# Reshaping a nanobody against a putative quinol monooxygenase

The target is a putative quinol monooxygenase from Pseudomonas putida, possibly a single domain of the protein.

Target sequence: MHTPATSTVEVTLCTGQCARILPHLHAIAQHARSVSGCIDCTVLQSSADPDVWVISSRWRSESALLHYFEHAPESVFSQLLDSGAIGSLSFTRFVPVEPPSPLQTLPQRCHP

The binder is a nanobody (VHH), numbered sequentially along its chain rather than by an antibody scheme.

Starting sequence: EVQLVESGGGLVQAGGSLRLSCVASGITLKGNLLAWYRQPPGNERDWVATIYRSRTLYADSVKGRFTVSRDNAKNTLYLQMNSLEPEDTATYYCWDMRSNIWGQGTLVTVSS

This is the structural model for those sequences.
């Protein structure tokens, strides 16, 4: 039984760099999708700040995720990492949350 | 058991230097993606620096002043902080991708 894993990488670009960097973000996502154990990899832009981007990847297992980050060729990331366009970089890992029991579903959400 | 223990924080005058250490046990740091973050008093945790294989990356606010490095023989991640400013006052945390855990942090206070 495998536990899927999710990773997000939040990249805040320096002002005016989006058009130049976007193809490199998509190339990273395309490479991740080609790797065994990757379920999906998506490039997202913040609706509030056009310089904030997220690469979200989902993996069949935690070990597949870790193996990818430890062994992917440096050429995959070099255009982004050597670009000088990164103002901020943040990594986050997530685990799935099991759905609630079908007998006990009372969905109430905080509405800020 | 996996542990990350930060140390080397303290009170330092503006313009001074500190070297932070993060000692890992229970896992090896070699080949891992490792990062330093900091949390200023009353604020969110911010990214400071990342070391990934042969590459180092820095937040704009610390570029040229801070240096991240790794000693694989000692299983230790370092942050050399030079030309410290009062804005660098924060609790500093190390994080590593493999374990996805944080240490308790080490407090750095920079006085004018």
């Amino acid at each position: 039984m495998h536990t899927p894993a999710t990773s997000t990488v939040e990249v805040t670009l320096c002002t005016g760099q989006c058009a130049r960097i976007l193809p490199h973000l998509h190339a990273i996502a395309q490479h991740a999708r080609s790797v065994s154990g990757c379920i999906d990899c998506t490039v997202l832009q913040s609706s509030a700040d056009p310089d904030v981007w997220v690469i979200s990847s989902r993996w069949r297992s935690e070990s597949a995720l870790l193996h990818y980050f430890e062994h992917a060729p440096e050429s995959v990331f070099s255009q982004l990492l050597d670009s000088g366009a990164i103002g901020s970089l943040s990594f986050t890992r997530f685990v799935p949350v099991e759905p609630p029991s079908p007998l006990q579903t009372l969905p109430q959400r905080c509405h800020p | 058991e996996v542990q990350l223990v930060e140390s080397g924080g303290g009170l330092v005058q503006a313009g001074g230097s500190l070297r932070l250490s993060c000692v890992a046990s229970g896992i090896t740091l070699k080949g891992n993606l490792l990062a330093w973050y900091r949390q200023p008093p009353g604020n969110e945790r911010d990214w400071v620096a990342t070391i990934y294989r042969s590459r180092t990356l820095y937040a704009d606010s610390v570029k040229g002043r801070f240096t991240v490095s790794r000693d694989n023989a000692k299983n230790t991640l370092y942050l050399q902080m030079n030309s410290l400013e009062p804005e660098d006052t924060a609790t500093y945390y190390c994080w590593d991708m493999r374990s996805n855990i944080w240490g308790q942090g080490t407090l750095v206070t920079v006085s004018s």

The site on the target spans a helical stretch from L65 to D82 and a strand from G87 to R93. Every structure and outcome here comes from computational prediction, with no experimental check. Each mutant is built on the incumbent, the best design so far, and compared with it.

## 1. L33W and M97F

Swapping L33W in CDR1 and M97F in CDR3 is predicted to stabilize the complex greatly. Binder L33 touched only target F91, whereas W33 also reaches F69, F77 and L81 and hydrogen bonds to the F69 backbone. Binder F97 keeps methionine's contacts with target F69, F91 and R93 and adds L65 and L66.

Larger rings probably cover this hydrophobic surface more fully, though the pairing hides each swap's share. This mutant becomes the incumbent.

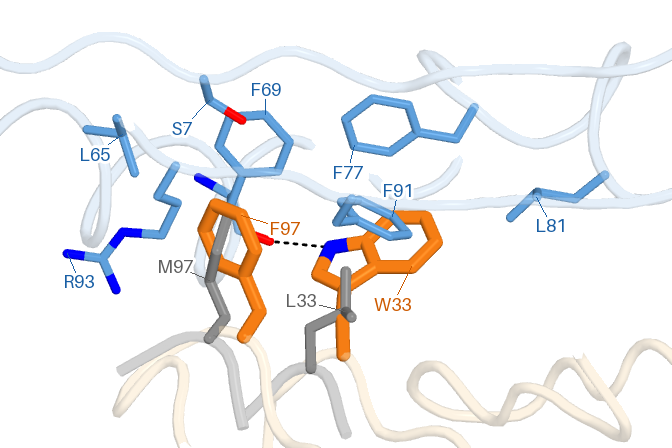
L33W and M97F near target L65, F69, F77, L81, F91 and R93, with old side chains in gray, new ones in orange and target residues in blue. Each close-up shows one of several predicted models, with close polar atoms joined by dashes; the text goes by what most predictions agree on, which may be fewer bonds.

## 2. Y52L and F97N

Y52L in CDR2, together with F97N, is computed to be strongly unfavorable. Binder Y52 rested against target F77, while leucine only grazes E74 and L81. Binder N97 retains the backbone hydrogen bond to target R93 but none of the ring's packing, and W33 loses several contacts too. Shedding aromatic surface at both positions is the likely cost, and the incumbent stays.

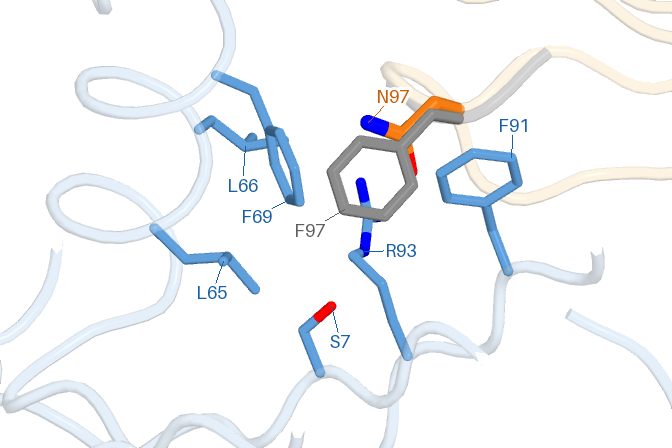
F97N beside target L65, L66, F69, F91 and R93.

## 3. S54Y and W95Y

Combining S54Y in CDR2 with W95Y in CDR3 is predicted to destabilize the complex substantially. Binder position 54 hardly meets target E74 as either serine or tyrosine. Binder W95 lay against target F91, which the smaller tyrosine only brushes. That loss may matter most, but the swaps are not separated, and neither is kept.

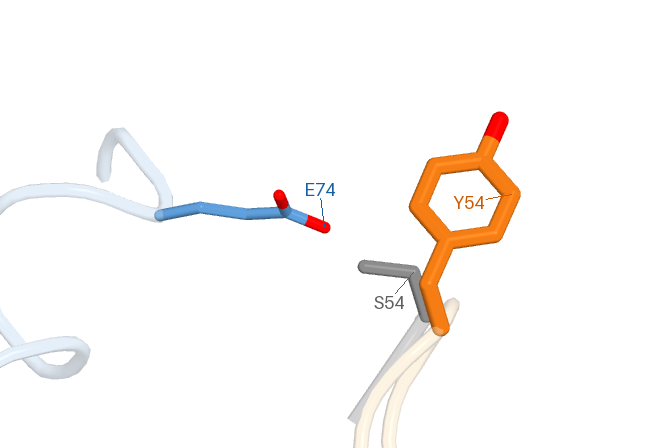
S54Y next to target E74.

## 4. T50S

The CDR2 swap T50S is computed to be unfavorable. Threonine has only a faint contact with target L89, and serine has no lasting contact at all. Binder W33 also loses target F77 and its hydrogen bond to the F69 backbone, so threonine's methyl group may help support the surrounding packing. T50 remains.

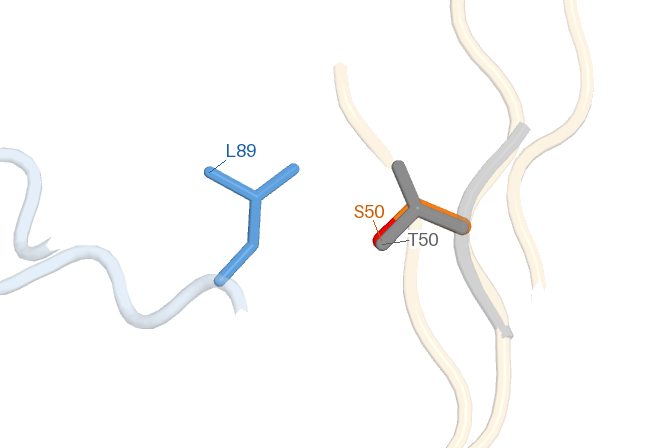
T50S near target L89.

## 5. F97P and R98Y

A large destabilization of the complex is predicted for F97P with R98Y, both in CDR3. Proline gives up the ring's contacts with target L65, L66, F69, F91 and R93, leaving a backbone hydrogen bond to R93. Binder Y98 still lies against target L66 and E70, but a hydrogen bond replaces arginine's salt bridge to E70, and its own backbone bond to R93 disappears. Lost packing and proline's constraint on the loop could both contribute. The incumbent holds.

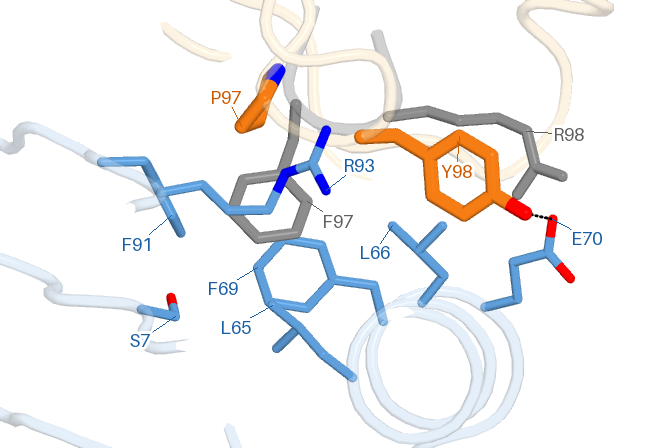
F97P and R98Y with target L65, L66, F69, E70, F91 and R93.

## 6. R98Y

On its own, R98Y is computed to be favorable. Tyrosine gives up the salt bridge to target E70 but preserves the contacts with L66 and E70 and the backbone bond to R93. Elsewhere, binder N32 gains a hydrogen bond to the target E70 backbone, T50 meets target L89, and Y52 meets target L81.

A ring appears to suit this spot better than a flexible, charged chain. The result also implicates proline in the previous mutant's setback. Y98 joins the incumbent.

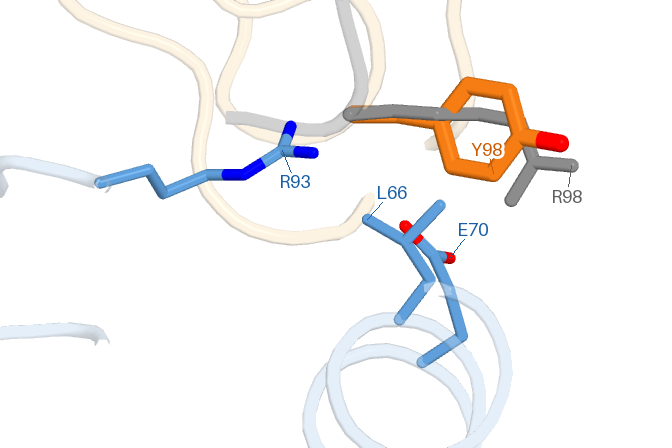
R98Y beside target L66, E70 and R93.

## 7. R53Y and R55Q

The CDR2 pair R53Y and R55Q is computed to be highly unfavorable. In the incumbent, binder R53 hydrogen bonds to the backbone of target E70 and A72, while R55 forms salt bridges with target E74 and D82. The mutant cannot be placed reliably on the target, so its contacts are unknown. Removing positive charge opposite an acidic surface is a plausible cause, and both arginines stay.

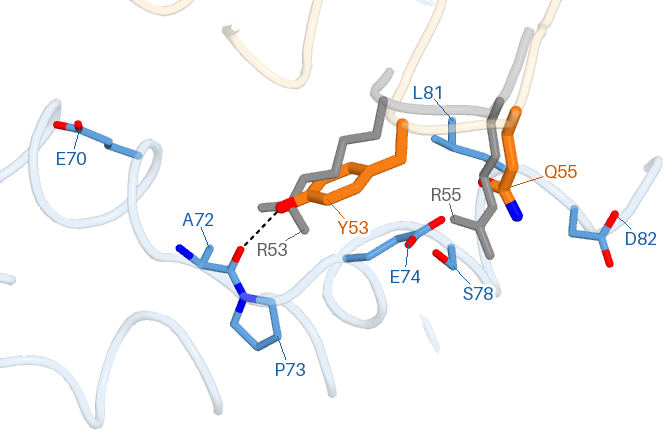
R53Y and R55Q with target E70, A72, E74, S78, L81 and D82.

## 8. F97L

F97L is predicted to destabilize the complex. Leucine maintains the contacts with target F69, F91 and R93, including the backbone bond, but falls short of L65. Hydrophobicity alone seems insufficient without the reach and flat face of phenylalanine, which is retained.

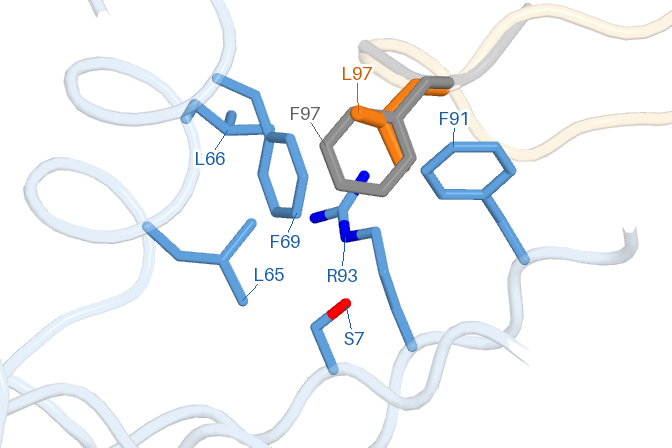
F97L among target L65, L66, F69, F91 and R93.

## 9. Y52N and Y98N

With Y52N and Y98N, the computed effect is very unfavorable. Binder Y52 covered target E74, F77 and L81, whereas asparagine only skims E74 and L81. Binder N98 keeps tyrosine's partners and adds a hydrogen bond to target E70, although binder N32 and Y37 lose bonds to the target backbone. New polar contacts apparently cannot make up for the missing rings, and the incumbent is unchanged.

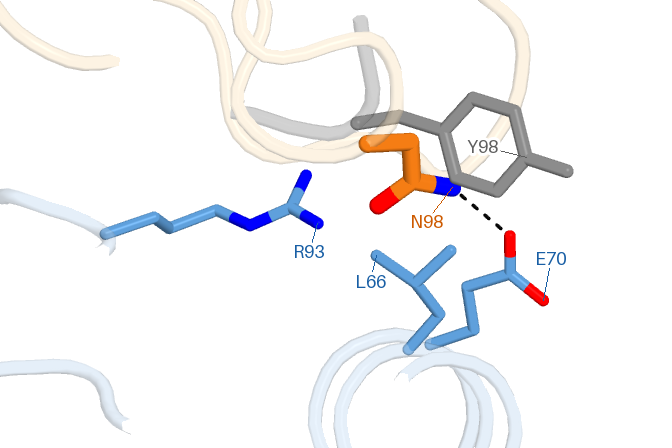
Y98N alongside target L66, E70 and R93.

## 10. N32R and Y98G

Pairing N32R in CDR1 with Y98G is predicted to destabilize the complex. Binder N32 hydrogen bonded to both the backbone and side chain of target E70, and arginine replaces this with a salt bridge. Glycine keeps the backbone bond to target R93 but has no side chain to offer L66 or E70. The added charge pair does not seem to offset these losses, so both swaps are dropped.

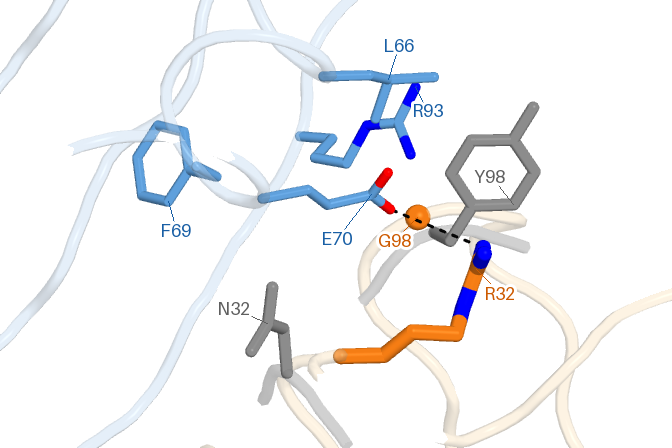
N32R and Y98G near target L66, F69, E70 and R93.

## 11. F97M

Restoring the starting residue with F97M is computed to be strongly unfavorable. Methionine still touches target F69 and F91 and keeps the backbone bond to R93, but loses the packing against L65 and R93. This single swap suggests that F97 contributed to the first mutant's gain, perhaps because a rigid ring fills the space better. F97 stays.

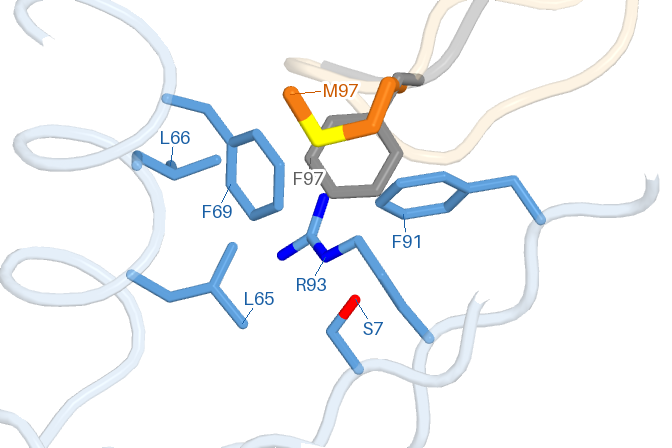
F97M facing target L65, L66, F69, F91 and R93.

## 12. L57G

L57G in CDR2 is predicted to destabilize the complex markedly. Leucine leaned against target L81, which glycine scarcely reaches, and binder T50 loses target L89 as well. Removing a side chain probably opens a gap in the hydrophobic interface, and glycine may also loosen the backbone. The incumbent keeps L57.

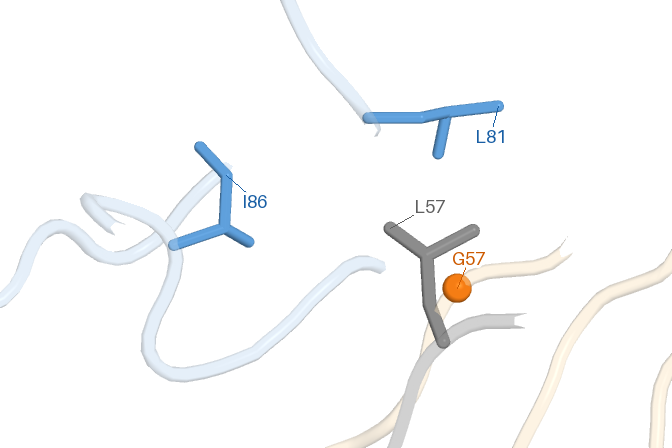
L57G near target L81 and I86.

## 13. N32I and W95S

The mutant carrying N32I and W95S is computed to be far less favorable than the incumbent. Isoleucine cannot reproduce asparagine's hydrogen bonds to target E70, and serine leaves behind tryptophan's contact with target F91. Neither new residue engages the target consistently. Either loss could be responsible, and neither swap is adopted.

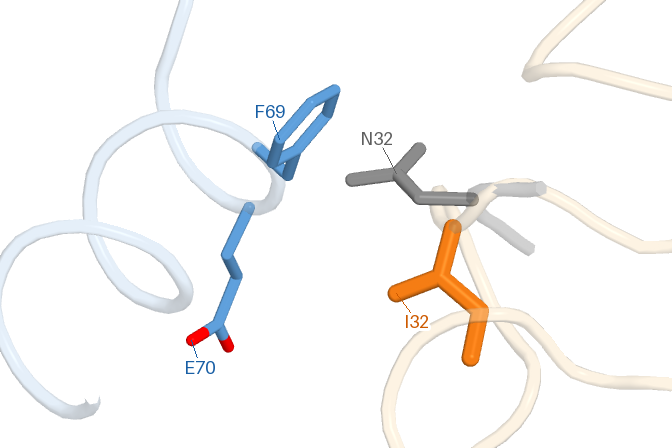
N32I beside target F69 and E70.

## 14. F97E

For F97E, the prediction is a sharply destabilized complex. Glutamate gains a salt bridge with target R93 and still touches F69 and F91, but loses L65, while binder W33 loses target F69. Placing a carboxylate among hydrophobic side chains likely costs more in desolvation than the salt bridge returns. The incumbent stands.

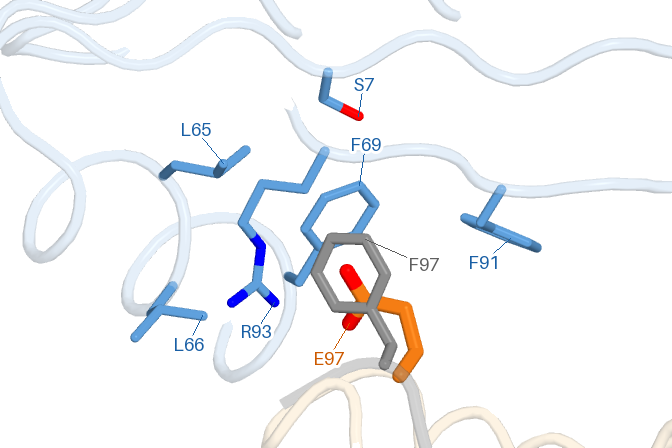
F97E with target L65, L66, F69, F91 and R93.

## 15. T50E and F97Y

T50E combined with F97Y is computed to be severely unfavorable. Binder T50 touched target L89 and F97 sat among target L65, F69, F91 and R93, but the mutant has no trustworthy binding geometry to compare. Both swaps add polarity to hydrophobic surroundings, though the effect of tyrosine alone remains unknown. Neither is carried forward.

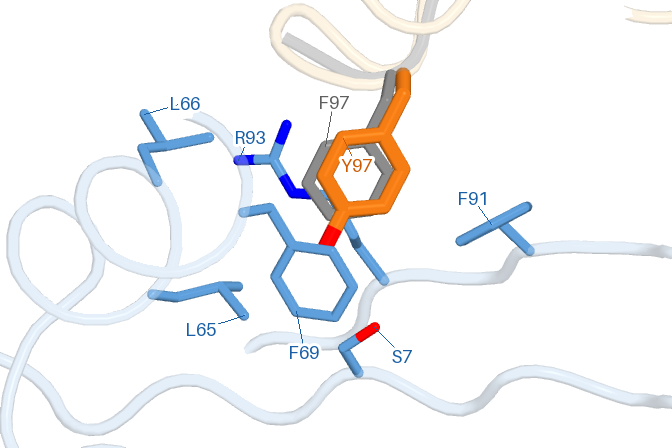
F97Y, with the mutant overlaid on the earlier design's pose, near target L65, L66, F69, F91 and R93.

## 16. Y98Q

Y98Q is predicted to destabilize the complex. Glutamine keeps target L66 and the backbone bond to R93 but no longer lies against E70. Binder N32, W33 and Y37 also lose contacts. As with arginine, a flexible chain may organize this part of the interface less well than a ring, and Y98 is kept.

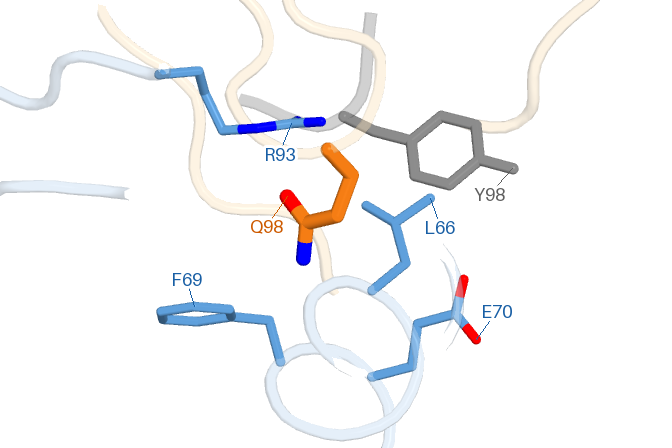
Y98Q next to target L66, F69, E70 and R93.

## 17. G31P and N100D

Together, G31P in CDR1 and N100D in CDR3 are predicted to stabilize the complex. Binder position 31 makes no sustained target contact before or after, and position 100 touches target R93 in both cases. The new interaction is a salt bridge from binder K30 to target E70.

The swapped residues' own contacts do not explain the gain. Proline may stiffen CDR1 and orient K30, and aspartate may complement the charge of target R93, but neither is tested alone. Both swaps enter the incumbent.

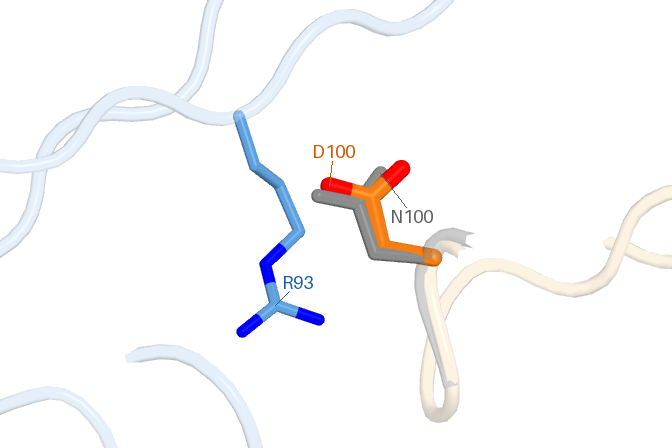
N100D beside target R93.

## The resulting design

The best design overall carries G31P, L33W, M97F, R98Y and N100D. It is computed to be far more favorable than the starting nanobody, and its interface is modelled with confidence.

Final sequence: EVQLVESGGGLVQAGGSLRLSCVASGITLKPNWLAWYRQPPGNERDWVATIYRSRTLYADSVKGRFTVSRDNAKNTLYLQMNSLEPEDTATYYCWDFYSDIWGQGTLVTVSS

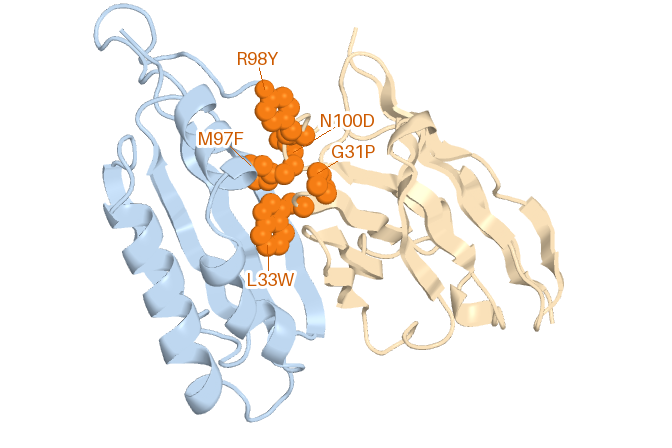
The whole final complex, with the target in pale blue, the binder in pale orange and side chains that differ from the start as orange spheres.

## What this target wants from a binder

The predictions favor large hydrophobic side chains over target L65, L66, F69, F77, L81 and F91. The clearest preference is for phenylalanine at binder position 97, where leucine, methionine and glutamate all fall short. Single swaps also support tyrosine at 98, leucine at 57 and threonine at 50. Binder W33, Y52 and W95 complete the aromatic surface, although their support comes from paired swaps.

Around that core, the models favor polar partners for the acidic residues: binder K30 and N32 at target E70, and binder R53 and R55 along the stretch through target E74 and D82. On the target strand, binder W47 covers I86 to L89, Y37 bonds to the L89 backbone, and the backbone of positions 97 and 98 bonds to R93. Binder P31 and D100 are favored as a pair.

The predictions argue against shrinking the core side chains, placing charge among the hydrophobic residues, or removing both CDR2 arginines. An extra salt bridge or hydrogen bond is not expected to repay the loss of a well-fitted ring.